# Designing an antibody against glutaredoxin

The target is a eukaryotic glutaredoxin: MALAKAKEIVASNPIVVFNKSYCPYCVAVKELLRKLGATYKVIELNTESDGSEIQASLKEWTGQHIVPNVFIGGKHIGGCDDN

The starting antibody Fv, numbered sequentially along each chain: VH: QVQLVQSGAEVKKPGSSVKVSCKASGGSIRNSIIGWVRQAPGQGLEWVGSVLPIYSMTNYARKFQGRVTITADKSSNIAYMELTSLRFEDTAVYYCARDDELYDENGRLHSGFAFNVWGQGTTVTVSS VL: QSALTQPPSASGSPGQSVTISCTGTYNDVGDERVFSWYQQHAGKVPKLMIFEDSKRPSGVPDRFSGSKSGNTASLTVSGLQAEDEADYYCSSVNSTEDGWVFGGGTKLTVL

This is the structural model for those sequences.
Amino acid sequence: MALAKAKEIVASNPIVVFNKSYCPYCVAVKELLRKLGATYKVIELNTESDGSEIQASLKEWTGQHIVPNVFIGGKHIGGCDDN
Amino acid sequence: QVQLVQSGAEVKKPGSSVKVSCKASGGSIRNSIIGWVRQAPGQGLEWVGSVLPIYSMTNYARKFQGRVTITADKSSNIAYMELTSLRFEDTAVYYCARDDELYDENGRLHSGFAFNVWGQGTTVTVSS
Amino acid sequence: QSALTQPPSASGSPGQSVTISCTGTYNDVGDERVFSWYQQHAGKVPKLMIFEDSKRPSGVPDRFSGSKSGNTASLTVSGLQAEDEADYYCSSVNSTEDGWVFGGGTKLTVL
């Protein structure tokens, strides 16, 4: 359920950031996306009732359990070259 | 079993620099935050800075801004902290620590932004 | 000034409970903050006991509990045992420029 939900959110939005509201790096990611003129959807996992299940699904799906977890055009973004 | 192994003790003169390494085993640092926390003799814990290797993002305590550089080499699984313009007050044990897969008491996975794996510490002594 | 204030010491007898407080300074309305607690025995590295205010890492005994009210986090150690004698540090993280901050530490003595 949580995996299908995460995939559906990613498929339905051009840019998705899975986040936690207290995360110091997540502000920097949002600012970068804003400077690029991007419209993005933010999912604050710490305020979602199923946030832990979504996070576990993201790990299973992408190999990344940590937030921020960024998808652009349905593609998971991770690695030293992504900004 | 995830472990962090740090480079050995250093004795440095004031005004010089030190670079401490932190090698992770049992898992990639790509999925971690690697933090650096120091403890001067008889004193408490003090956060120096952290890196998020997956997006190459850093965050430094204001006290160290301008003289600390924290990096991570994902291919070698090593994080580094370099501190420049050393002072006598920089004498401390420097720990690297990571936010590794944090499971709560119910088995649920979190990014808790807390350091659950610690290196053994590297003693840096600044003396003339 | 540093953001987190802890009492320098606390004590309790075996079997009793002790609560250690950790009070942060002013937070602005958009400043979301969560607390963690670390235990450090003399000569050892710190160990994470509580994260995200009240969550206990797998393997930490359930007699350790955390809570938060406003800008004050609390660590409660119930059923005190001799091995609980250690230094305890609170830590906070938030989305502002301060990142991680540690409290000054509390030396817990088991009488």

No experiment stands behind these structures or binding outcomes; all are computed predictions.

## The heavy-chain loops

Q: Which way does mutating heavy phenylalanine 113 to leucine shift predicted affinity?

A: Downward, so the starting antibody remains the working design. In CDR-H3, the phenylalanine packs against target Lys20, Tyr22, Cys23 and Val67. Leucine keeps only Tyr22 and Cys23, and nearby heavy Ser111 loses hydrogen bonds. A broad ring probably fills this site better than a branched chain.

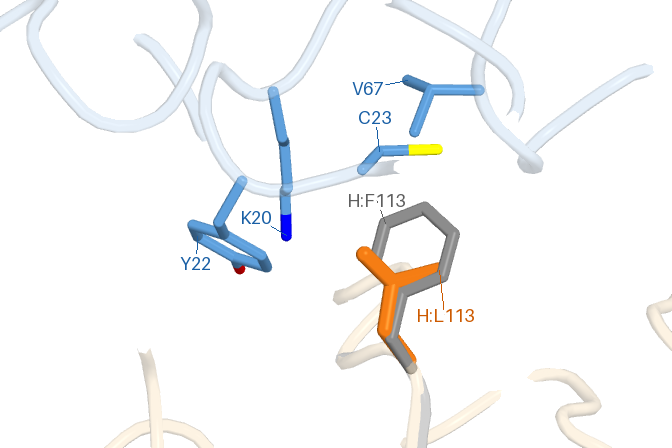
Heavy phenylalanine 113 (old, gray) to leucine (new, orange), with target Lys20, Tyr22, Cys23 and Val67 in blue. The close-ups each come from a single predicted structure, whose polar contacts are dashed; some don't hold up in repeat predictions, and the text doesn't count them.

Q: In your opinion, do heavy arginine 30 to tyrosine and asparagine 31 to histidine together push affinity up or down?

A: Neither, the prediction suggests, and the pair is not kept. In CDR-H1, the arginine only grazes the target, while tyrosine hydrogen-bonds to the backbone of target Gly79. Histidine retains the asparagine's contacts with target Gly63 and Gln64 but loses His65. Gains and losses may cancel.

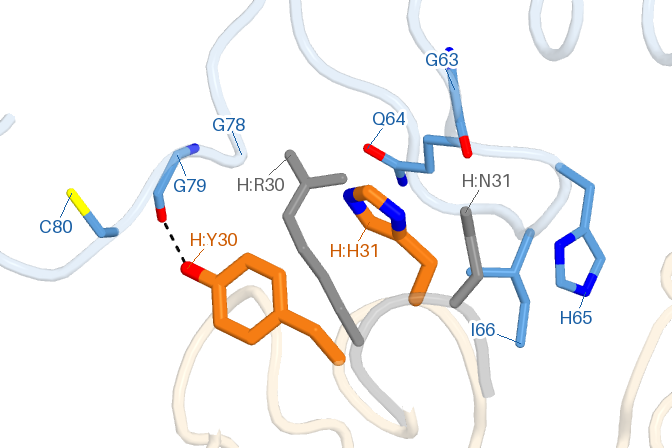
Heavy arginine 30 to tyrosine and asparagine 31 to histidine, with target Gly63, Gln64, His65 and Gly79.

Q: What is the predicted binding outcome of heavy serine 56 to glutamine?

A: No meaningful shift, and serine stays. Neither residue makes lasting contact with the target from this CDR-H2 position, which probably explains the indifference.

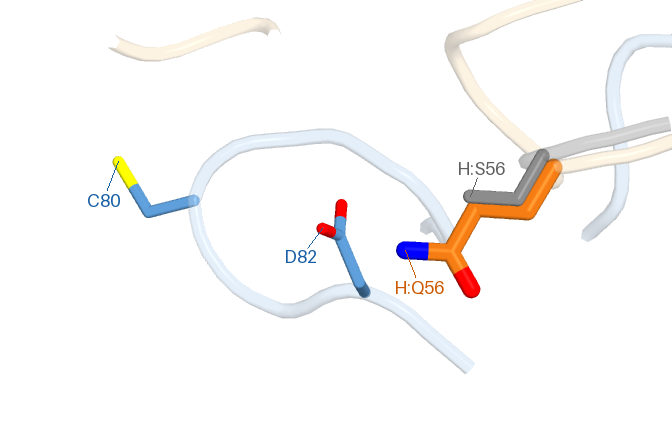
Heavy serine 56 to glutamine, with target Cys80 and Asp82.

Q: Does heavy serine 111 to arginine reduce predicted binding?

A: Yes, sharply, and it is discarded. This CDR-H3 serine hydrogen-bonds to target Gln55 and the His65 backbone, and through its own backbone to target Lys20. The arginine design cannot be placed reliably on the target. A long, positive side chain may be hard to accommodate so close to a lysine.

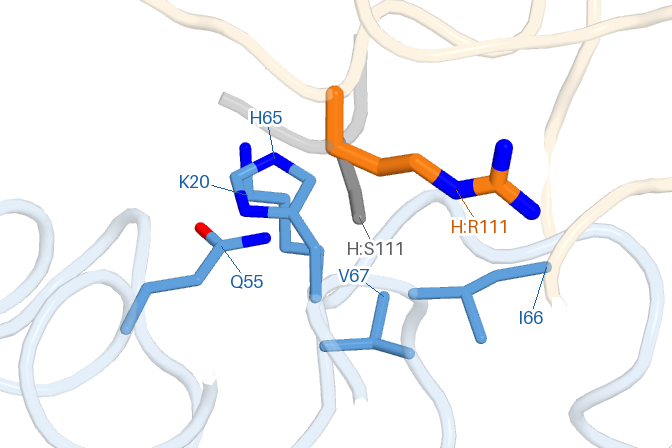
Heavy serine 111 to arginine, with target Lys20, Gln55 and His65.

Q: With heavy tyrosine 55 to histidine and serine 56 to tyrosine, would you expect a stronger or weaker binder?

A: Much weaker in the model, so neither is kept. Heavy Tyr55 lies against target Pro68, Val70 and Ile77 and hydrogen-bonds to the backbone of the latter two, whereas heavy Ser56 has no steady partner. No trustworthy complex emerges for the pair. Histidine's shorter reach is a plausible cause, but the mutations cannot be judged separately.

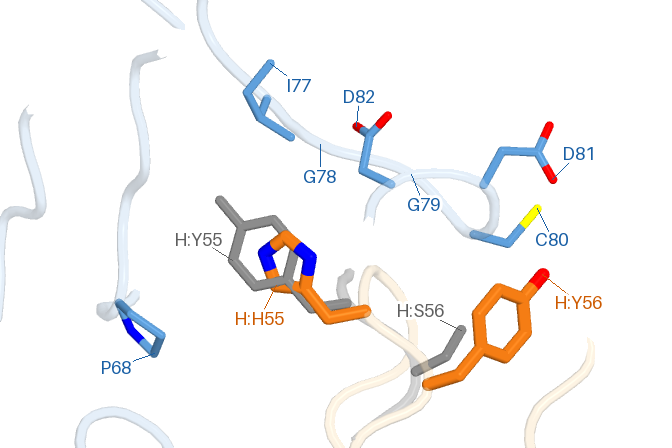
Heavy tyrosine 55 to histidine and serine 56 to tyrosine, laid onto the earlier design's pose, with target Pro68, Ile77 and Gly78.

## Around the target's Tyr22, Tyr25 and His65

Q: Predict the direction in which light serine 95 to tyrosine shifts affinity.

A: Neither direction; affinity is likely unchanged, and serine stays. Both residues pack on target Tyr22 from CDR-L3 and form a backbone-to-backbone hydrogen bond with it. The ring also reaches target Cys23 and Val27, but extra contact brings no evident benefit.

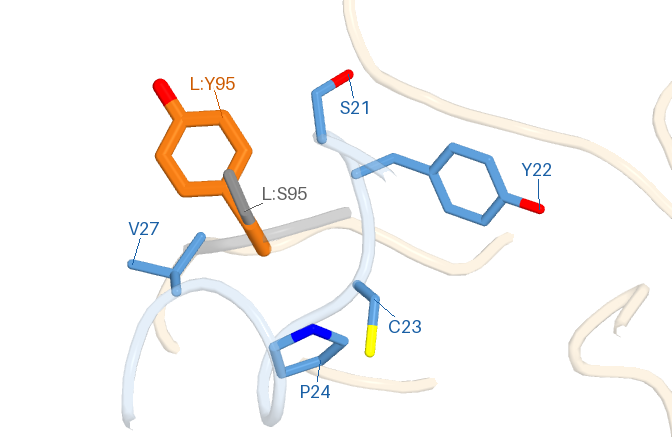
Light serine 95 to tyrosine, with target Tyr22, Cys23 and Val27.

Q: Do you think heavy leucine 52 to phenylalanine pushes affinity up or down?

A: Down, by prediction, so leucine stays. It sits in CDR-H2 against target Tyr25, Ile66 and Pro68. Phenylalanine keeps these and adds target Val67, while heavy Asn31 stops packing on target Gln64. The contacts do not clearly explain the drop, though the ring may crowd an already filled site.

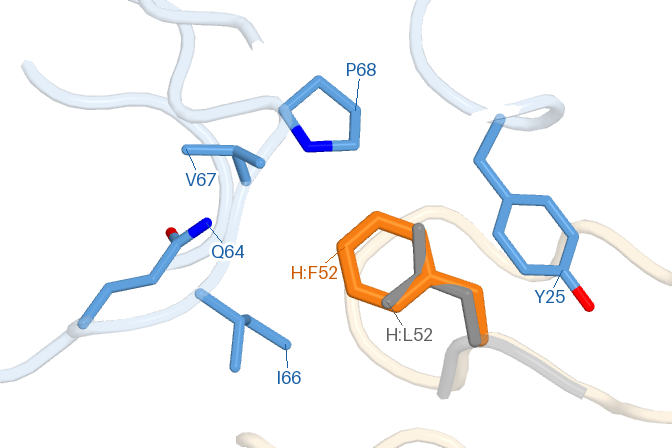
Heavy leucine 52 to phenylalanine, with target Tyr25, Ile66, Val67 and Pro68.

Q: What happens to predicted binding when heavy serine 50 and serine 111 both become valine?

A: A large reduction, and the pair is dropped. The backbone of heavy Ser50 hydrogen-bonds to target Tyr25, while heavy Ser111 bonds to target Lys20, Gln55 and His65. The model finds no convincing placement for the mutant. Valine is branched and lacks a hydroxyl, so it may fit poorly at either site or both.

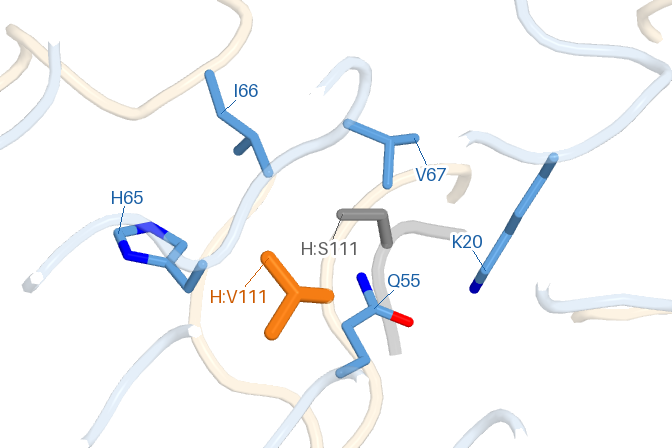
Heavy serine 111 to valine, with target Lys20, Gln55 and His65.

Q: Does heavy serine 32 to asparagine reduce predicted binding?

A: No, binding holds, though the mutation is not carried forward. The CDR-H1 serine brushes target Ile66, and asparagine brushes His65 as well. Elsewhere, heavy Asn31 and Leu109 let go of target His65, while heavy Arg108 gains a salt bridge to target Glu53, perhaps an even trade.

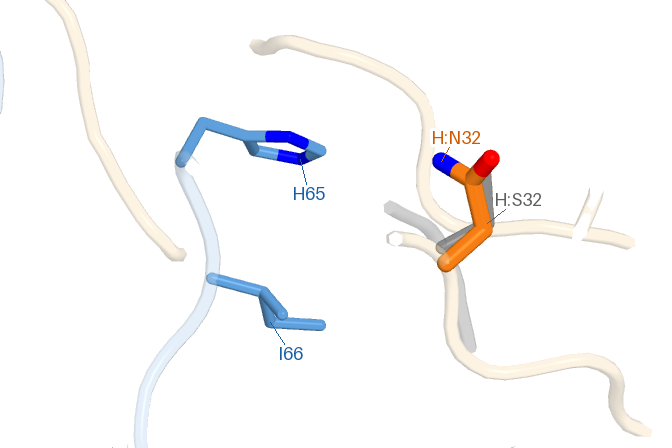
Heavy serine 32 to asparagine, with target His65 and Ile66.

Q: With heavy phenylalanine 113 to tyrosine, would you call the result a stronger or weaker binder?

A: Stronger, as predicted, and this becomes the working design. Tyrosine preserves the ring's packing on target Lys20, Tyr22, Cys23 and Val67, adds Pro24, and hydrogen-bonds to the Val67 backbone. Heavy Ser50 and Ser111 give up some hydrogen bonds. Together with the leucine result, this suggests a site that suits an aromatic ring and offers a partner for a hydroxyl.

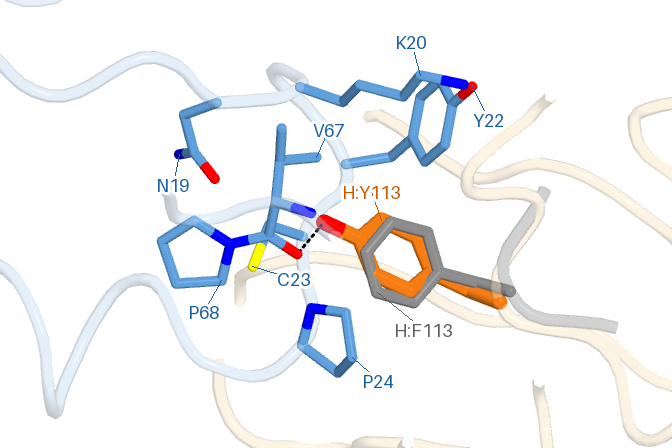
Heavy phenylalanine 113 to tyrosine, with target Lys20, Tyr22, Cys23, Pro24 and Val67.

Q: Which way do heavy glutamate 101 to tryptophan and light serine 95 to methionine together shift affinity?

A: Steeply downward in the prediction, and neither is kept. In CDR-H3, tryptophan packs on target Lys59 and His65 as glutamate does, but cannot form its salt bridge to Lys59. Methionine barely reaches target Ser21, giving up the serine's hydrogen bond there and its packing on target Tyr22 and Cys26. Either loss could be responsible.

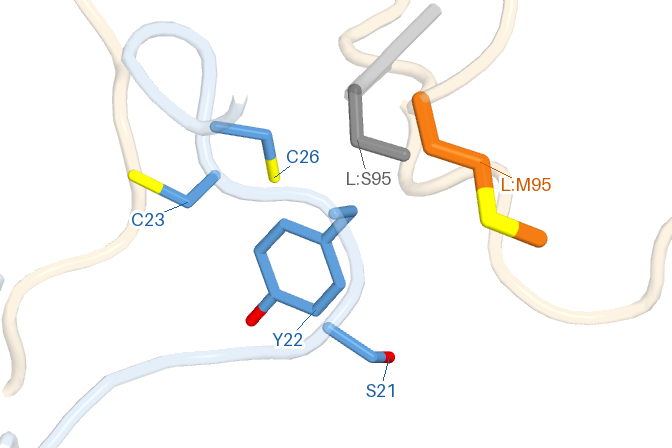
Light serine 95 to methionine, with target Ser21, Tyr22 and Cys26.

Q: What is your view: does light valine 34 to tryptophan push affinity up or down?

A: Far down, according to the model, so valine stays. Both residues pack on target Tyr22 from CDR-L1, so the larger ring finds no new partner. Light Glu32 also loses its hydrogen bond to target Ser21. The bulk may disturb the loop, although the contacts hardly account for so large a fall.

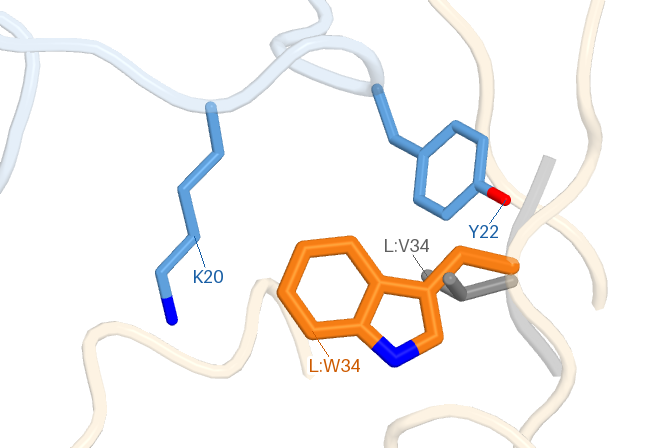
Light valine 34 to tryptophan, with target Lys20 and Tyr22.

## CDR-H3, CDR-H2 and CDR-L3

Q: What is the predicted binding outcome of heavy serine 111 to glycine?

A: No meaningful shift, and the working design keeps serine, which now packs on target Ile66 and hydrogen-bonds to the Val67 backbone. Glycine loses both contacts but retains the backbone bond to target Lys20. Since the arginine and valine designs fare badly, small size probably matters more here than the hydroxyl.

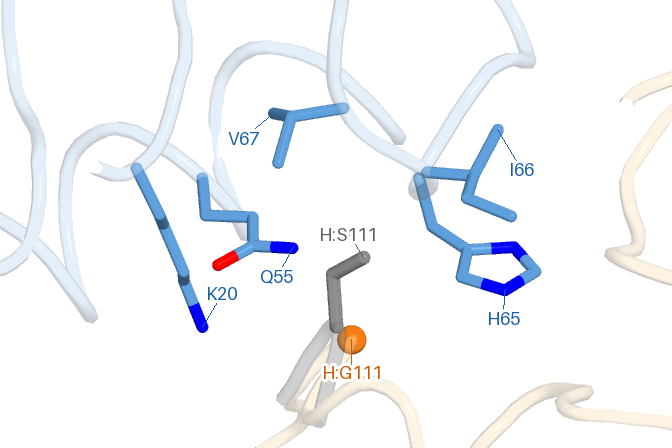
Heavy serine 111 to glycine, with target Lys20, Ile66 and Val67.

Q: Does heavy isoleucine 54 to serine reduce predicted binding?

A: No, it stays about level, and isoleucine is retained. Isoleucine rests on target Gln64 and Gly78. Serine leaves Gln64 but keeps Gly78 and hydrogen-bonds to its backbone, while heavy Arg30 and Asn31 lose some contacts. This spot apparently accepts polar as well as nonpolar chemistry.

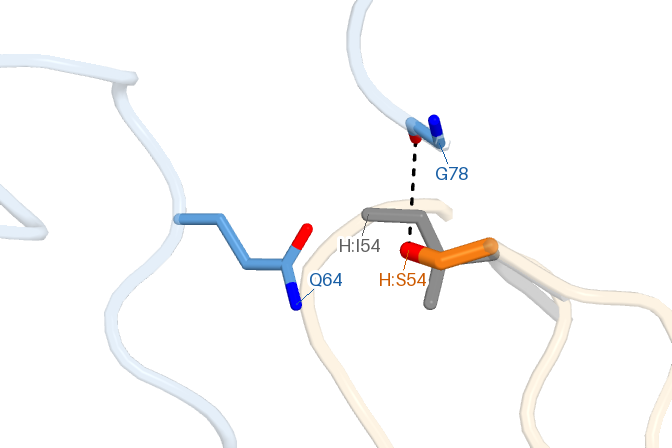
Heavy isoleucine 54 to serine, with target Gln64 and Gly78.

Q: With light asparagine 94 to aspartate and glutamate 97 to arginine, would you expect a stronger or weaker binder?

A: Stronger in the model, and both join the working design. Aspartate, like asparagine, only skims target Tyr22, Cys23 and Pro24. Glutamate grazes target Val27, while arginine has no lasting contact. Far off, heavy Asn31 gains a hydrogen bond to the target's Ile66 backbone. Direct contacts do not explain the gain, and neither mutation can be credited alone.

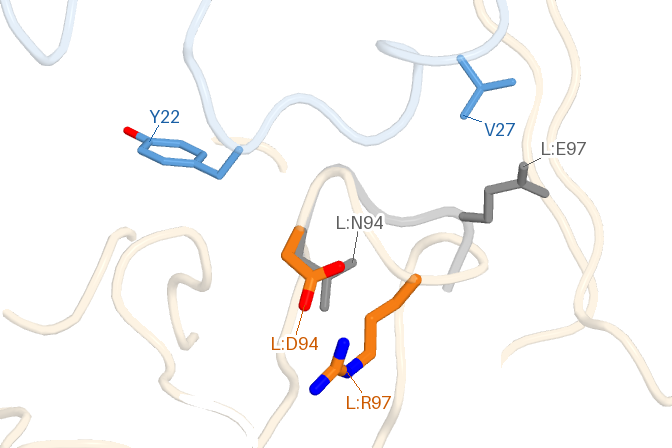
Light asparagine 94 to aspartate and glutamate 97 to arginine, with target Tyr22 and Val27.

## The heavy chain against the target's Lys59 to Ile77

Q: Predict the direction in which heavy isoleucine 33 to valine and leucine 52 to arginine together shift affinity.

A: Downward; affinity likely drops greatly, and both are dropped. The original residues both pack on target Tyr25 and Ile66, with leucine also covering Pro68. The mutant yields no dependable complex. Burying a charge in this nonpolar patch is probably costly, though the shorter valine may contribute.

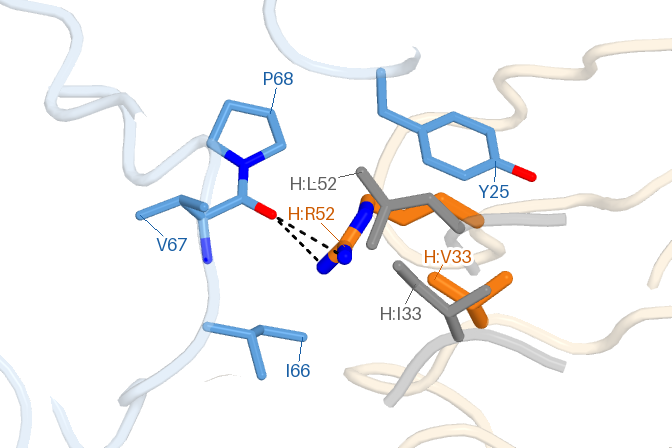
Heavy isoleucine 33 to valine and leucine 52 to arginine, with target Tyr25, Ile66 and Pro68.

Q: Would you say heavy glutamate 101 to asparagine pushes affinity up or down?

A: Down by a wide predicted margin, so glutamate stays. It forms a salt bridge with target Lys59 and packs on His65. With shorter, neutral asparagine, the binding arrangement becomes uncertain. The tryptophan design also removes this charge and fares badly, suggesting that the salt bridge matters.

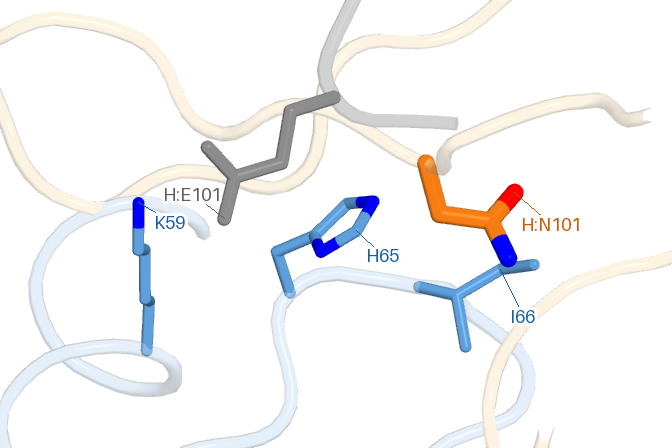
Heavy glutamate 101 to asparagine, laid onto the earlier design's pose, with target Lys59 and His65.

Q: What is the predicted binding outcome of heavy tyrosine 55 to isoleucine?

A: A large reduction, and tyrosine stays. It packs on target Pro68, Val70 and Ile77, and hydrogen-bonds to target Gln64 and the Val70 and Ile77 backbones. Isoleucine makes only glancing contact with Pro68 and Ile77. As the histidine design also hints, this site seems to need tyrosine's full reach and hydroxyl.

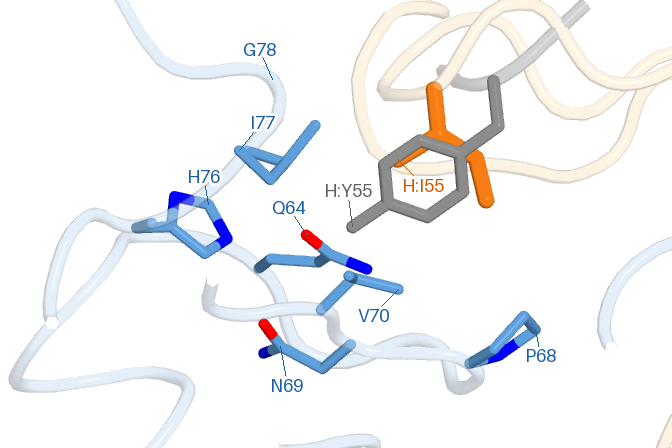
Heavy tyrosine 55 to isoleucine, with target Gln64, Pro68, Val70 and Ile77.

## What this target wants from a binder

The best design overall carries heavy phenylalanine 113 to tyrosine, light asparagine 94 to aspartate and light glutamate 97 to arginine. It is predicted to bind better than the start, with moderate confidence in the modelled interface.

Its sequence: VH: QVQLVQSGAEVKKPGSSVKVSCKASGGSIRNSIIGWVRQAPGQGLEWVGSVLPIYSMTNYARKFQGRVTITADKSSNIAYMELTSLRFEDTAVYYCARDDELYDENGRLHSGYAFNVWGQGTTVTVSS VL: QSALTQPPSASGSPGQSVTISCTGTYNDVGDERVFSWYQQHAGKVPKLMIFEDSKRPSGVPDRFSGSKSGNTASLTVSGLQAEDEADYYCSSVDSTRDGWVFGGGTKLTVL

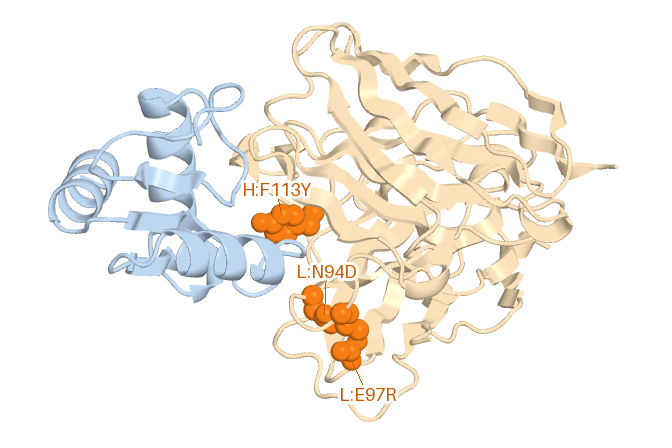
The whole final complex, with the target pale blue, the binder pale orange and the side chains that differ from the start as orange spheres.

The predictions favor tyrosines at heavy 55 and 113, each combining ring packing with hydrogen bonding to the target's backbone. They favor glutamate at heavy 101 opposite target Lys59, a small serine or glycine at heavy 111, leucine at heavy 52 against target Tyr25, Ile66 and Pro68, and compact valine at light 34 beside target Tyr22. Light Asp94 and Arg97 are favored as a pair, for unclear reasons.

Heavy 30, 31, 32, 54 and 56 tolerate some change without predicted gain, as does light 95 with tyrosine. The predictions argue against adding bulk at heavy 52, heavy 111 or light 34, removing the charge at heavy 101, or replacing either key tyrosine with an aliphatic residue. Touching more of the target is not enough by itself: the favored side chains appear to match both the available space and the polar groups around it.